# Designing a minibinder for a Parabacteroides protein

The target is a maltose/galactoside acetyltransferase domain-containing protein from Parabacteroides.

Target sequence: MKEINNYQRFLSGEYCNYLDAEVLEMIVKTQKCLSVLNDITTTEKERKEILSKMLGSIGIHSSIGYNFTCQCGKHIFIGEKTIINNNCTMMDENHIHIGDRVRLLAKKHKNTRPYIECKKGVNLIND

Starting binder: MSFEGFREILLRAFLELMENLVENGLLPPDKAEFMIYLFEKIVIEGSASEEELKELINMLKKIGDKHPKQKRTVDLFIEAITFVFKPLNQ

The two are predicted to dock like this:
Amino acid sequence: MKEINNYQRFLSGEYCNYLDAEVLEMIVKTQKCLSVLNDITTTEKERKEILSKMLGSIGIHSSIGYNFTCQCGKHIFIGEKTIINNNCTMMDENHIHIGDRVRLLAKKHKNTRPYIECKKGVNLIND
Amino acid sequence: MSFEGFREILLRAFLELMENLVENGLLPPDKAEFMIYLFEKIVIEGSASEEELKELINMLKKIGDKHPKQKRTVDLFIEAITFVFKPLNQ
């Protein structure tokens, strides 16, 4: 019989006990990173530092625009020379892999925010 | 997740902590009710004073000092409410 701990339930998208210190610590840390990342006074150097700290990985010369949000951050892996435009949302309960030289452009729509929701097992590869 | 979703998760987790402490006889129900009131003012309403923030922090610290099994969780809540706190005159 397989035992599934609370963090594994979180990763699978099942309801989990957020009182679990491991899960709570992760969501608090990530929200603090997002707050700094999206602050208009944060420098580009600081943004690069926060992205490297918050994400699973991000390659050289890649960038993420403003008003970015995610659930975990640590489950997001971005290659090099990839540009993610403003207003991206990544629901990374499971791993999200975005390759090199990918251009994720904001979808323009009247009265709506551009939105990228990556579901379980989604991989985006360009080149 | 949105910052609003984050606040809702914090509230749900805090309510569960309060319920657990009351059910196990570790916190009087009326004290838990007051702590929930302060928590909501800080995290949901954004209407708490610095004094109210410090009061909730002190109550949480006492719980963590008295109940070592809750120390890590309590410290995380202290960190969280401090992070979300917005001074009213700024």

Every structure and binding outcome described here is computed rather than measured.

## The surface from target Tyr18 to Gln31

Step 1. What follows from mutating binder phenylalanine 6 to tyrosine and glutamate 16 to leucine?

Prediction: Computed affinity decreases, so the starting design remains the template, the best design so far. Both helix 1 positions keep their target partners: Ile27, Val28 and Gln31 for position 6, and Leu19 for position 16. The cost may lie elsewhere, as binder Met1 loses target Ile27 and Gln31, and binder Phe77 loses target Leu19.

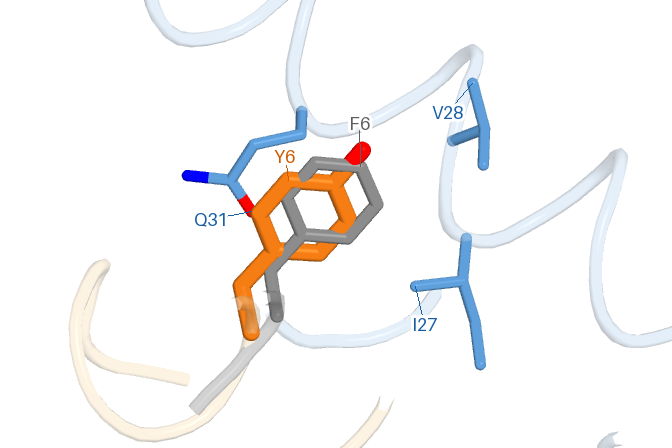
Phenylalanine 6 (old side chain, gray) to tyrosine (new, orange), beside target Ile27, Val28 and Gln31 (blue). Only one of the repeated predictions is pictured each time, with dashes for its possible hydrogen bonds; some don't hold up in repeat predictions, and the text doesn't count them.

Step 2. What about binder isoleucine 9 to tyrosine and glutamate 16 to lysine?

Prediction: Modelled affinity increases, and both mutations enter the template. Ile9 touches only target Tyr18, whereas Tyr9 also reaches Leu24 and Ile27 and hydrogen-bonds to the Tyr18 backbone. A large ring with a polar tip plausibly suits this hydrophobic patch, though binder Lys16, still against target Leu19, may contribute.

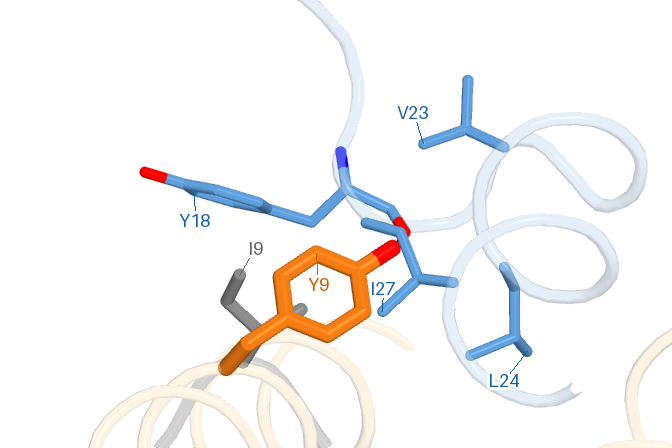
Isoleucine 9 to tyrosine, with target Tyr18, Val23, Leu24 and Ile27.

Step 3. How does the binder fare with leucine 10 to aspartate and alanine 80 to leucine?

Prediction: It is far inferior by the score, and the template stays. Leu10 and Ala80 only graze target Leu24 and Val28, respectively, and the variant cannot be placed reliably. A charge beside hydrophobic residues, or extra bulk in a tight space, could be responsible.

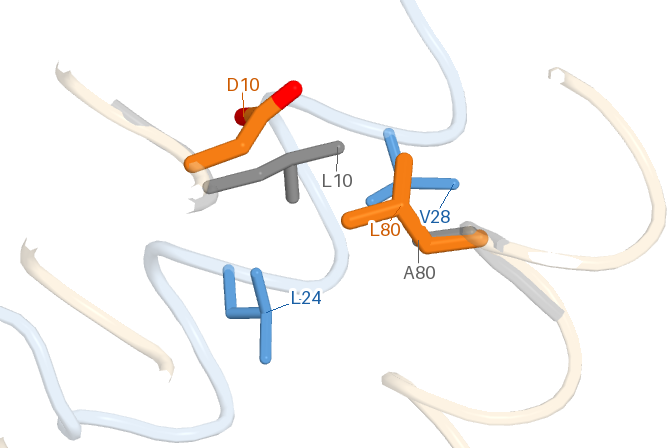
Leucine 10 to aspartate and alanine 80 to leucine, laid onto the template's pose near target Leu24 and Val28.

Step 4. What comes of mutating binder arginine 12 to glycine and threonine 73 to leucine?

Prediction: The pair is expected to help and is carried forward. On helix 4, Thr73 merely brushes target Leu19, Ala21 and Leu24, while Leu73 settles against the first two. A longer, nonpolar side chain probably covers them better. Binder position 12 skims target Tyr18 before and after, and its share of the gain is unknown.

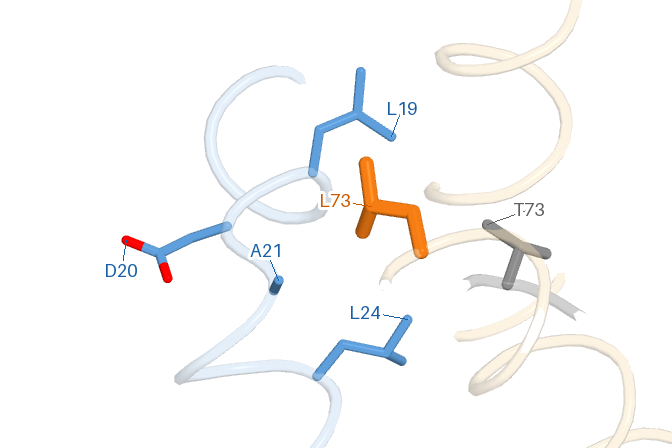
Threonine 73 to leucine, with target Leu19, Asp20, Ala21 and Leu24.

Step 5. What if the binder reverts tyrosine 9 to isoleucine and glycine 12 to arginine?

Prediction: Expected affinity decreases, so Tyr9 and Gly12 stay. Ile9 retains target Tyr18 and Ile27 but gives up Leu24 and the hydrogen bond, while Arg12 finds no lasting partner. This suggests that the reach of tyrosine matters, although neither mutation is tested alone.

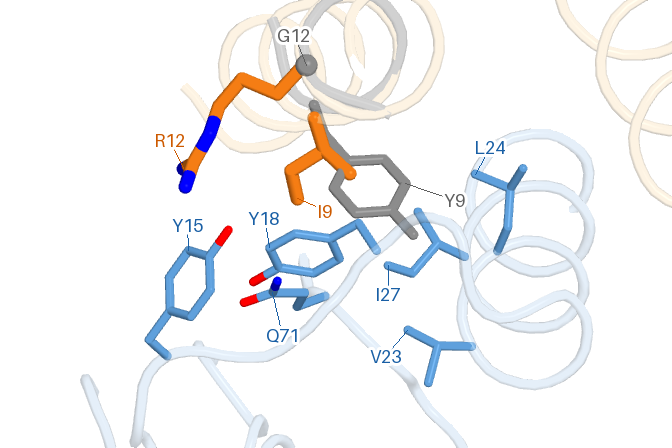
Tyrosine 9 to isoleucine and glycine 12 to arginine, near target Tyr18, Leu24 and Ile27.

## Around target Gln31 and the Thr69 to Gln71 loop

Step 6. What is the effect of binder methionine 1 to valine and phenylalanine 83 to proline?

Prediction: Computed affinity decreases sharply, and neither mutation is kept. Met1 lies against target Ile27 and Gln71, and its backbone hydrogen-bonds to Gln31, Thr69 and Cys70. Phe83 covers target Gln31, Lys32 and Ser35. In the variant the binder shifts, leaving Val1 in faint contact with target Arg113 and Pro83 with target Lys32. Proline may also distort helix 4, since it lacks a backbone hydrogen-bond donor.

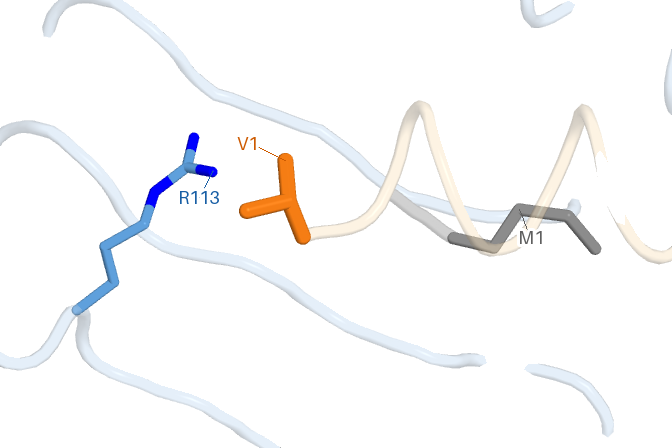
Methionine 1 to valine near target Arg113, with the old binder laid onto the new pose.

Step 7. How do binder phenylalanine 6 to tryptophan and glutamate 40 to phenylalanine perform?

Prediction: Together they are expected to hurt, and the template stands. Trp6 gains hydrogen bonds to target Gln31 and Gln71 but loses Val28. The binder moves and the backbone hydrogen bonds of its Met1 break, perhaps because the larger ring needs more room. Position 40, on helix 2, has no stable target contact in either form.

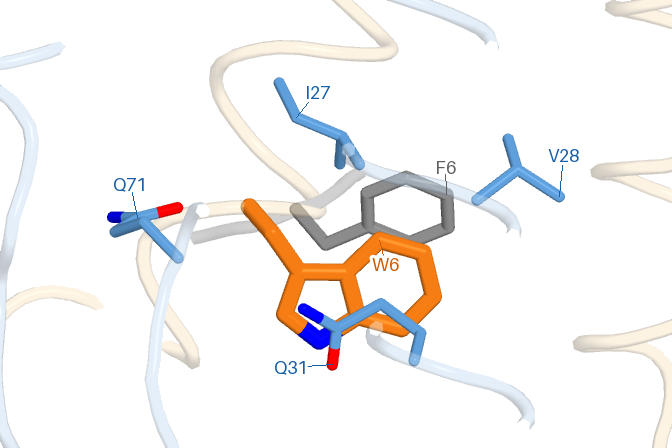
Phenylalanine 6 to tryptophan, with target Ile27, Val28, Gln31 and Gln71.

Step 8. What about binder leucine 15 to methionine and phenylalanine 83 to glycine?

Prediction: By the score this variant is far inferior, and it is dropped. Position 15 stays off the interface, while Gly83 leaves target Gln31, Lys32 and Ser35 without the ring that covers them. The binder again shifts and loses the Met1 hydrogen bonds. Taken with step 6, this suggests that Phe83 helps hold the binder in place.

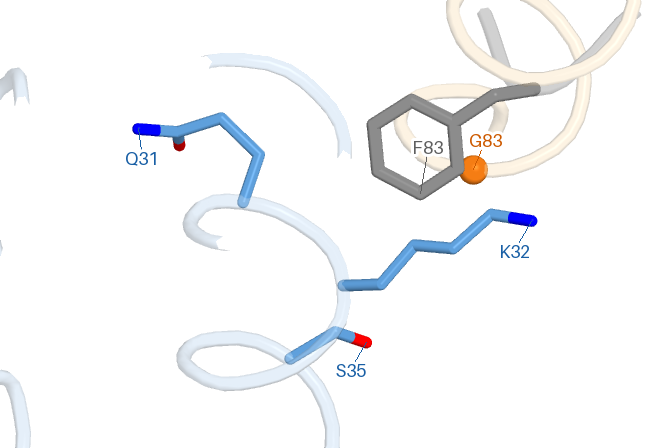
Phenylalanine 83 to glycine, with target Gln31, Lys32 and Ser35.

## The patch around target Leu24

Step 9. What happens on mutating binder leucine 76 to methionine and phenylalanine 77 to arginine?

Prediction: Modelled affinity decreases greatly, so the template is retained. Leu76 rests on target Ala21, Leu24 and Glu25, and Phe77 also meets Leu24. The variant has no trustworthy placement to compare. Putting arginine's charge on a hydrophobic patch is a likely cause, though the more flexible methionine may add to it.

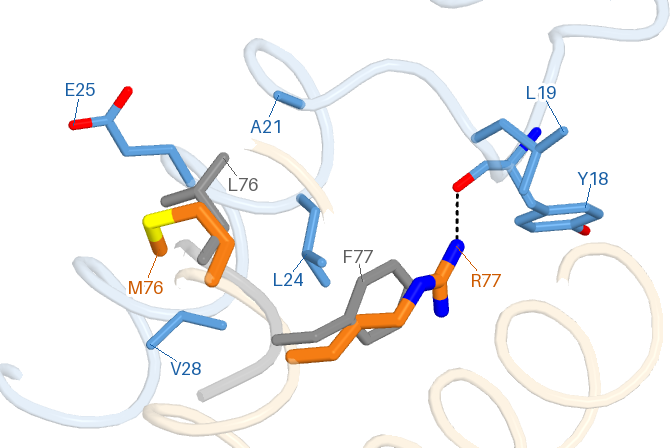
Leucine 76 to methionine and phenylalanine 77 to arginine, near target Leu19, Ala21, Leu24 and Glu25.

Step 10. How does the binder respond to tyrosine 9 to leucine and leucine 10 to tyrosine?

Prediction: The swap is expected to hurt badly and is discarded. No dependable binding arrangement emerges. Leucine cannot offer the hydroxyl of Tyr9 to target Tyr18, and a ring at position 10, where leucine only just reaches target Leu24, might crowd the interface or the binder's own core.

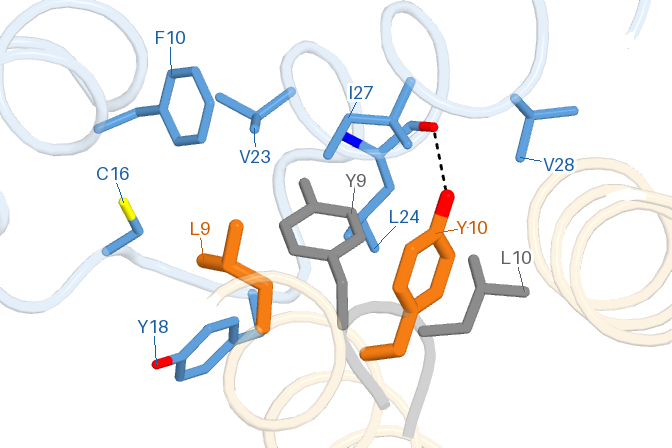
Tyrosine 9 to leucine and leucine 10 to tyrosine, near target Tyr18, Leu24, Ile27 and Val28.

## The rim beside target Gln31

Step 11. What follows from binder phenylalanine 3 to arginine and glutamate 40 to arginine?

Prediction: Expected affinity is about the same, and the template stays. Phe3, early in helix 1, has only a glancing contact with target Gln31, which Arg3 gives up. Position 40 remains without a steady partner, which may be why reversing its charge is tolerated.

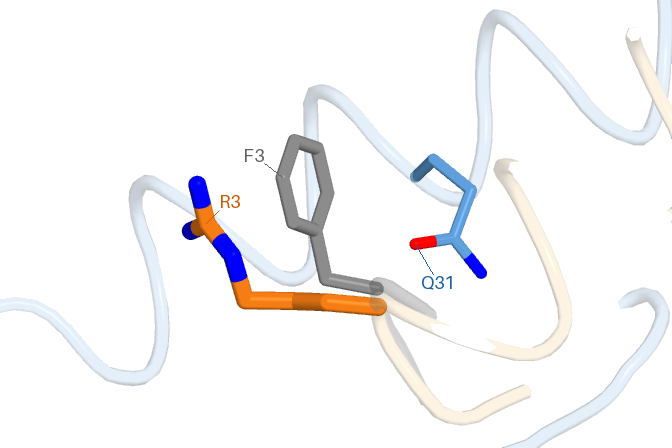
Phenylalanine 3 to arginine, beside target Gln31.

Step 12. And binder phenylalanine 3 to tyrosine with glutamate 40 to asparagine?

Prediction: The variant is roughly level by the score and is not adopted. Tyr3 brushes target Gln31 just as phenylalanine does, and Asn40 does not engage the target. Neither position appears to contribute much.

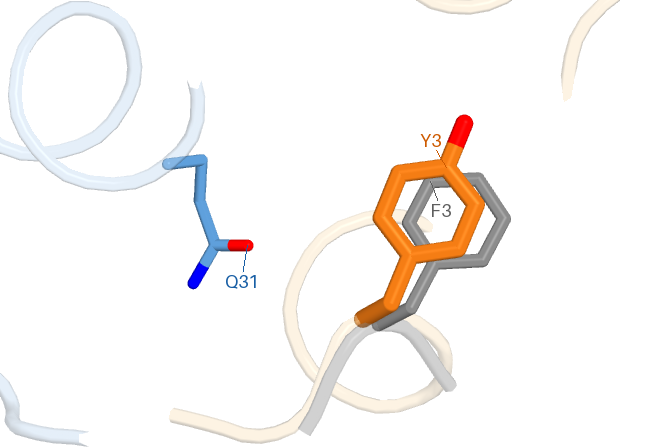
Phenylalanine 3 to tyrosine, beside target Gln31.

## Binder helix 4 along the target helix

Step 13. What do binder leucine 11 to isoleucine and phenylalanine 77 to tyrosine do?

Prediction: Computed affinity decreases, leaving the template unchanged. Position 11 has no stable target contact, and Tyr77 keeps target Leu24. However, binder Tyr9 gains target Val23 but loses its hydrogen bond, and binder Lys16 moves from target Leu19 to Tyr18. The added hydroxyl may be unwelcome in nonpolar surroundings, though the contacts give no clear cause.

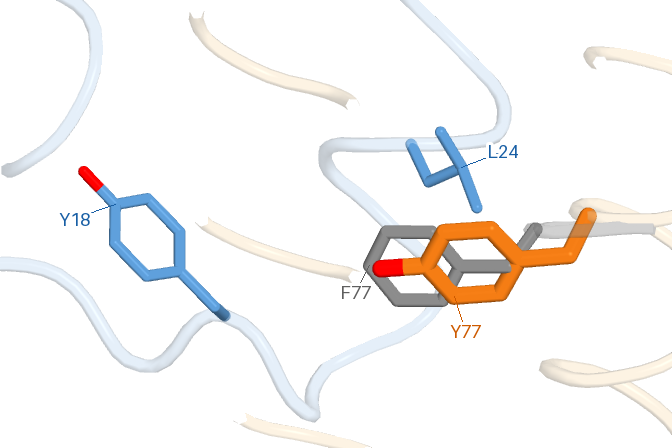
Phenylalanine 77 to tyrosine, with target Tyr18 and Leu24.

Step 14. What about binder glutamate 8 to serine and leucine 76 to phenylalanine?

Prediction: A large decrease in modelled affinity rules this pair out. Position 8 is off the interface either way. Phe76 keeps target Leu24 and Glu25 but trades Ala21 for Val28. Meanwhile binder Phe77 loses target Leu24, binder Glu79 loses target Val28, and the Tyr9 hydrogen bond disappears. The bulky ring seems to displace its neighbours.

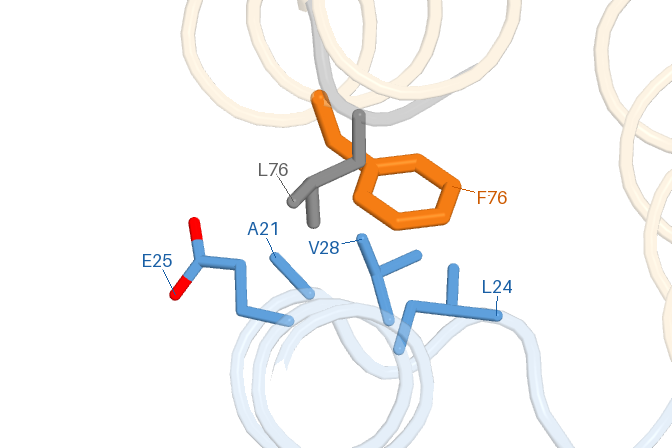
Leucine 76 to phenylalanine, with target Ala21, Leu24, Glu25 and Val28.

Step 15. How does the binder fare with glutamate 8 to isoleucine and leucine 73 to tryptophan?

Prediction: It is inferior by the score, and the template holds. Ile8 finds no steady partner. Trp73 keeps target Leu19 and Ala21 and adds Asp20 and Leu24, but the binder shifts. The wider contact may come at the expense of the overall fit.

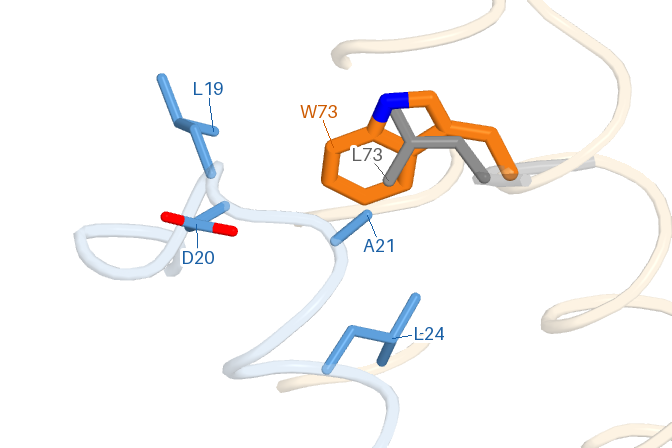
Leucine 73 to tryptophan, with target Leu19, Asp20, Ala21 and Leu24.

Step 16. What comes of binder leucine 76 to isoleucine and proline 87 to methionine?

Prediction: Expected affinity increases, and both mutations join the template. Ile76 keeps target Ala21, Leu24 and Glu25, while Met87 reaches target Ser35, which proline does not. Binder Ala80 now nestles against target Val28, although Tyr9 loses its hydrogen bond. The gain could reflect isoleucine's shape, methionine's new contact, or a more regular helix without proline.

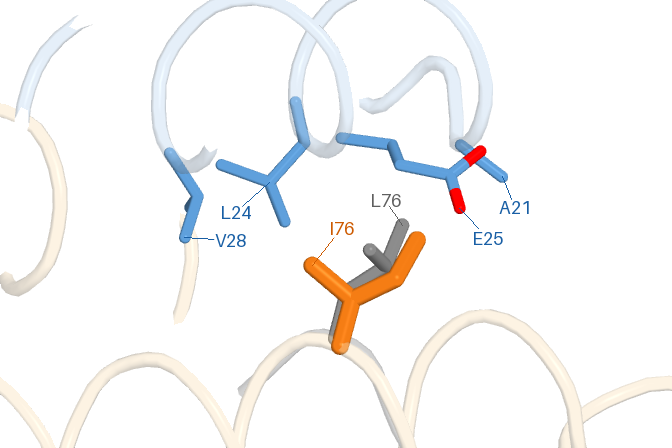
Leucine 76 to isoleucine, with target Ala21, Leu24, Glu25 and Val28.

## The whole interface

The best design comes from step 16 and is far superior to the start by the score, with a confidently predicted interface. It carries Tyr9, Gly12, Lys16, Leu73, Ile76 and Met87.

Final binder: MSFEGFREYLLGAFLKLMENLVENGLLPPDKAEFMIYLFEKIVIEGSASEEELKELINMLKKIGDKHPKQKRLVDIFIEAITFVFKMLNQ

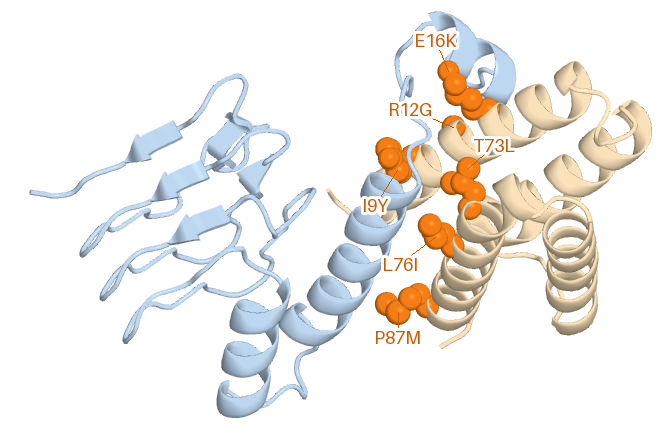
The final complex, with the target pale blue, the binder pale orange and side chains that differ from the start as orange spheres.

The predictions favor a largely hydrophobic face on binder helices 1 and 4, covering the target from Leu19 to Ser35. On helix 1, they favor phenylalanine at 6 and tyrosine at 9, whose hydrogen bond appears dispensable. On helix 4, they favor medium aliphatic side chains at 73 and 76, phenylalanine at 77 and 83, and possibly methionine at 87.

Polar contacts frame this face. The backbone of binder Met1 bonds to target Gln31, Thr69 and Cys70. Binder Arg72 and Glu79, neither tested by mutation, form salt bridges with target Glu25 and Lys32. Binder positions 3 and 40 seem tolerant.

Because the mutations come in pairs, the cautions are inferences. The predictions favor keeping binder Met1, Leu10 and Ala80, and avoiding larger rings at 6, aromatic bulk at 73 or 76, polar or charged groups at 77, and proline or glycine at 83.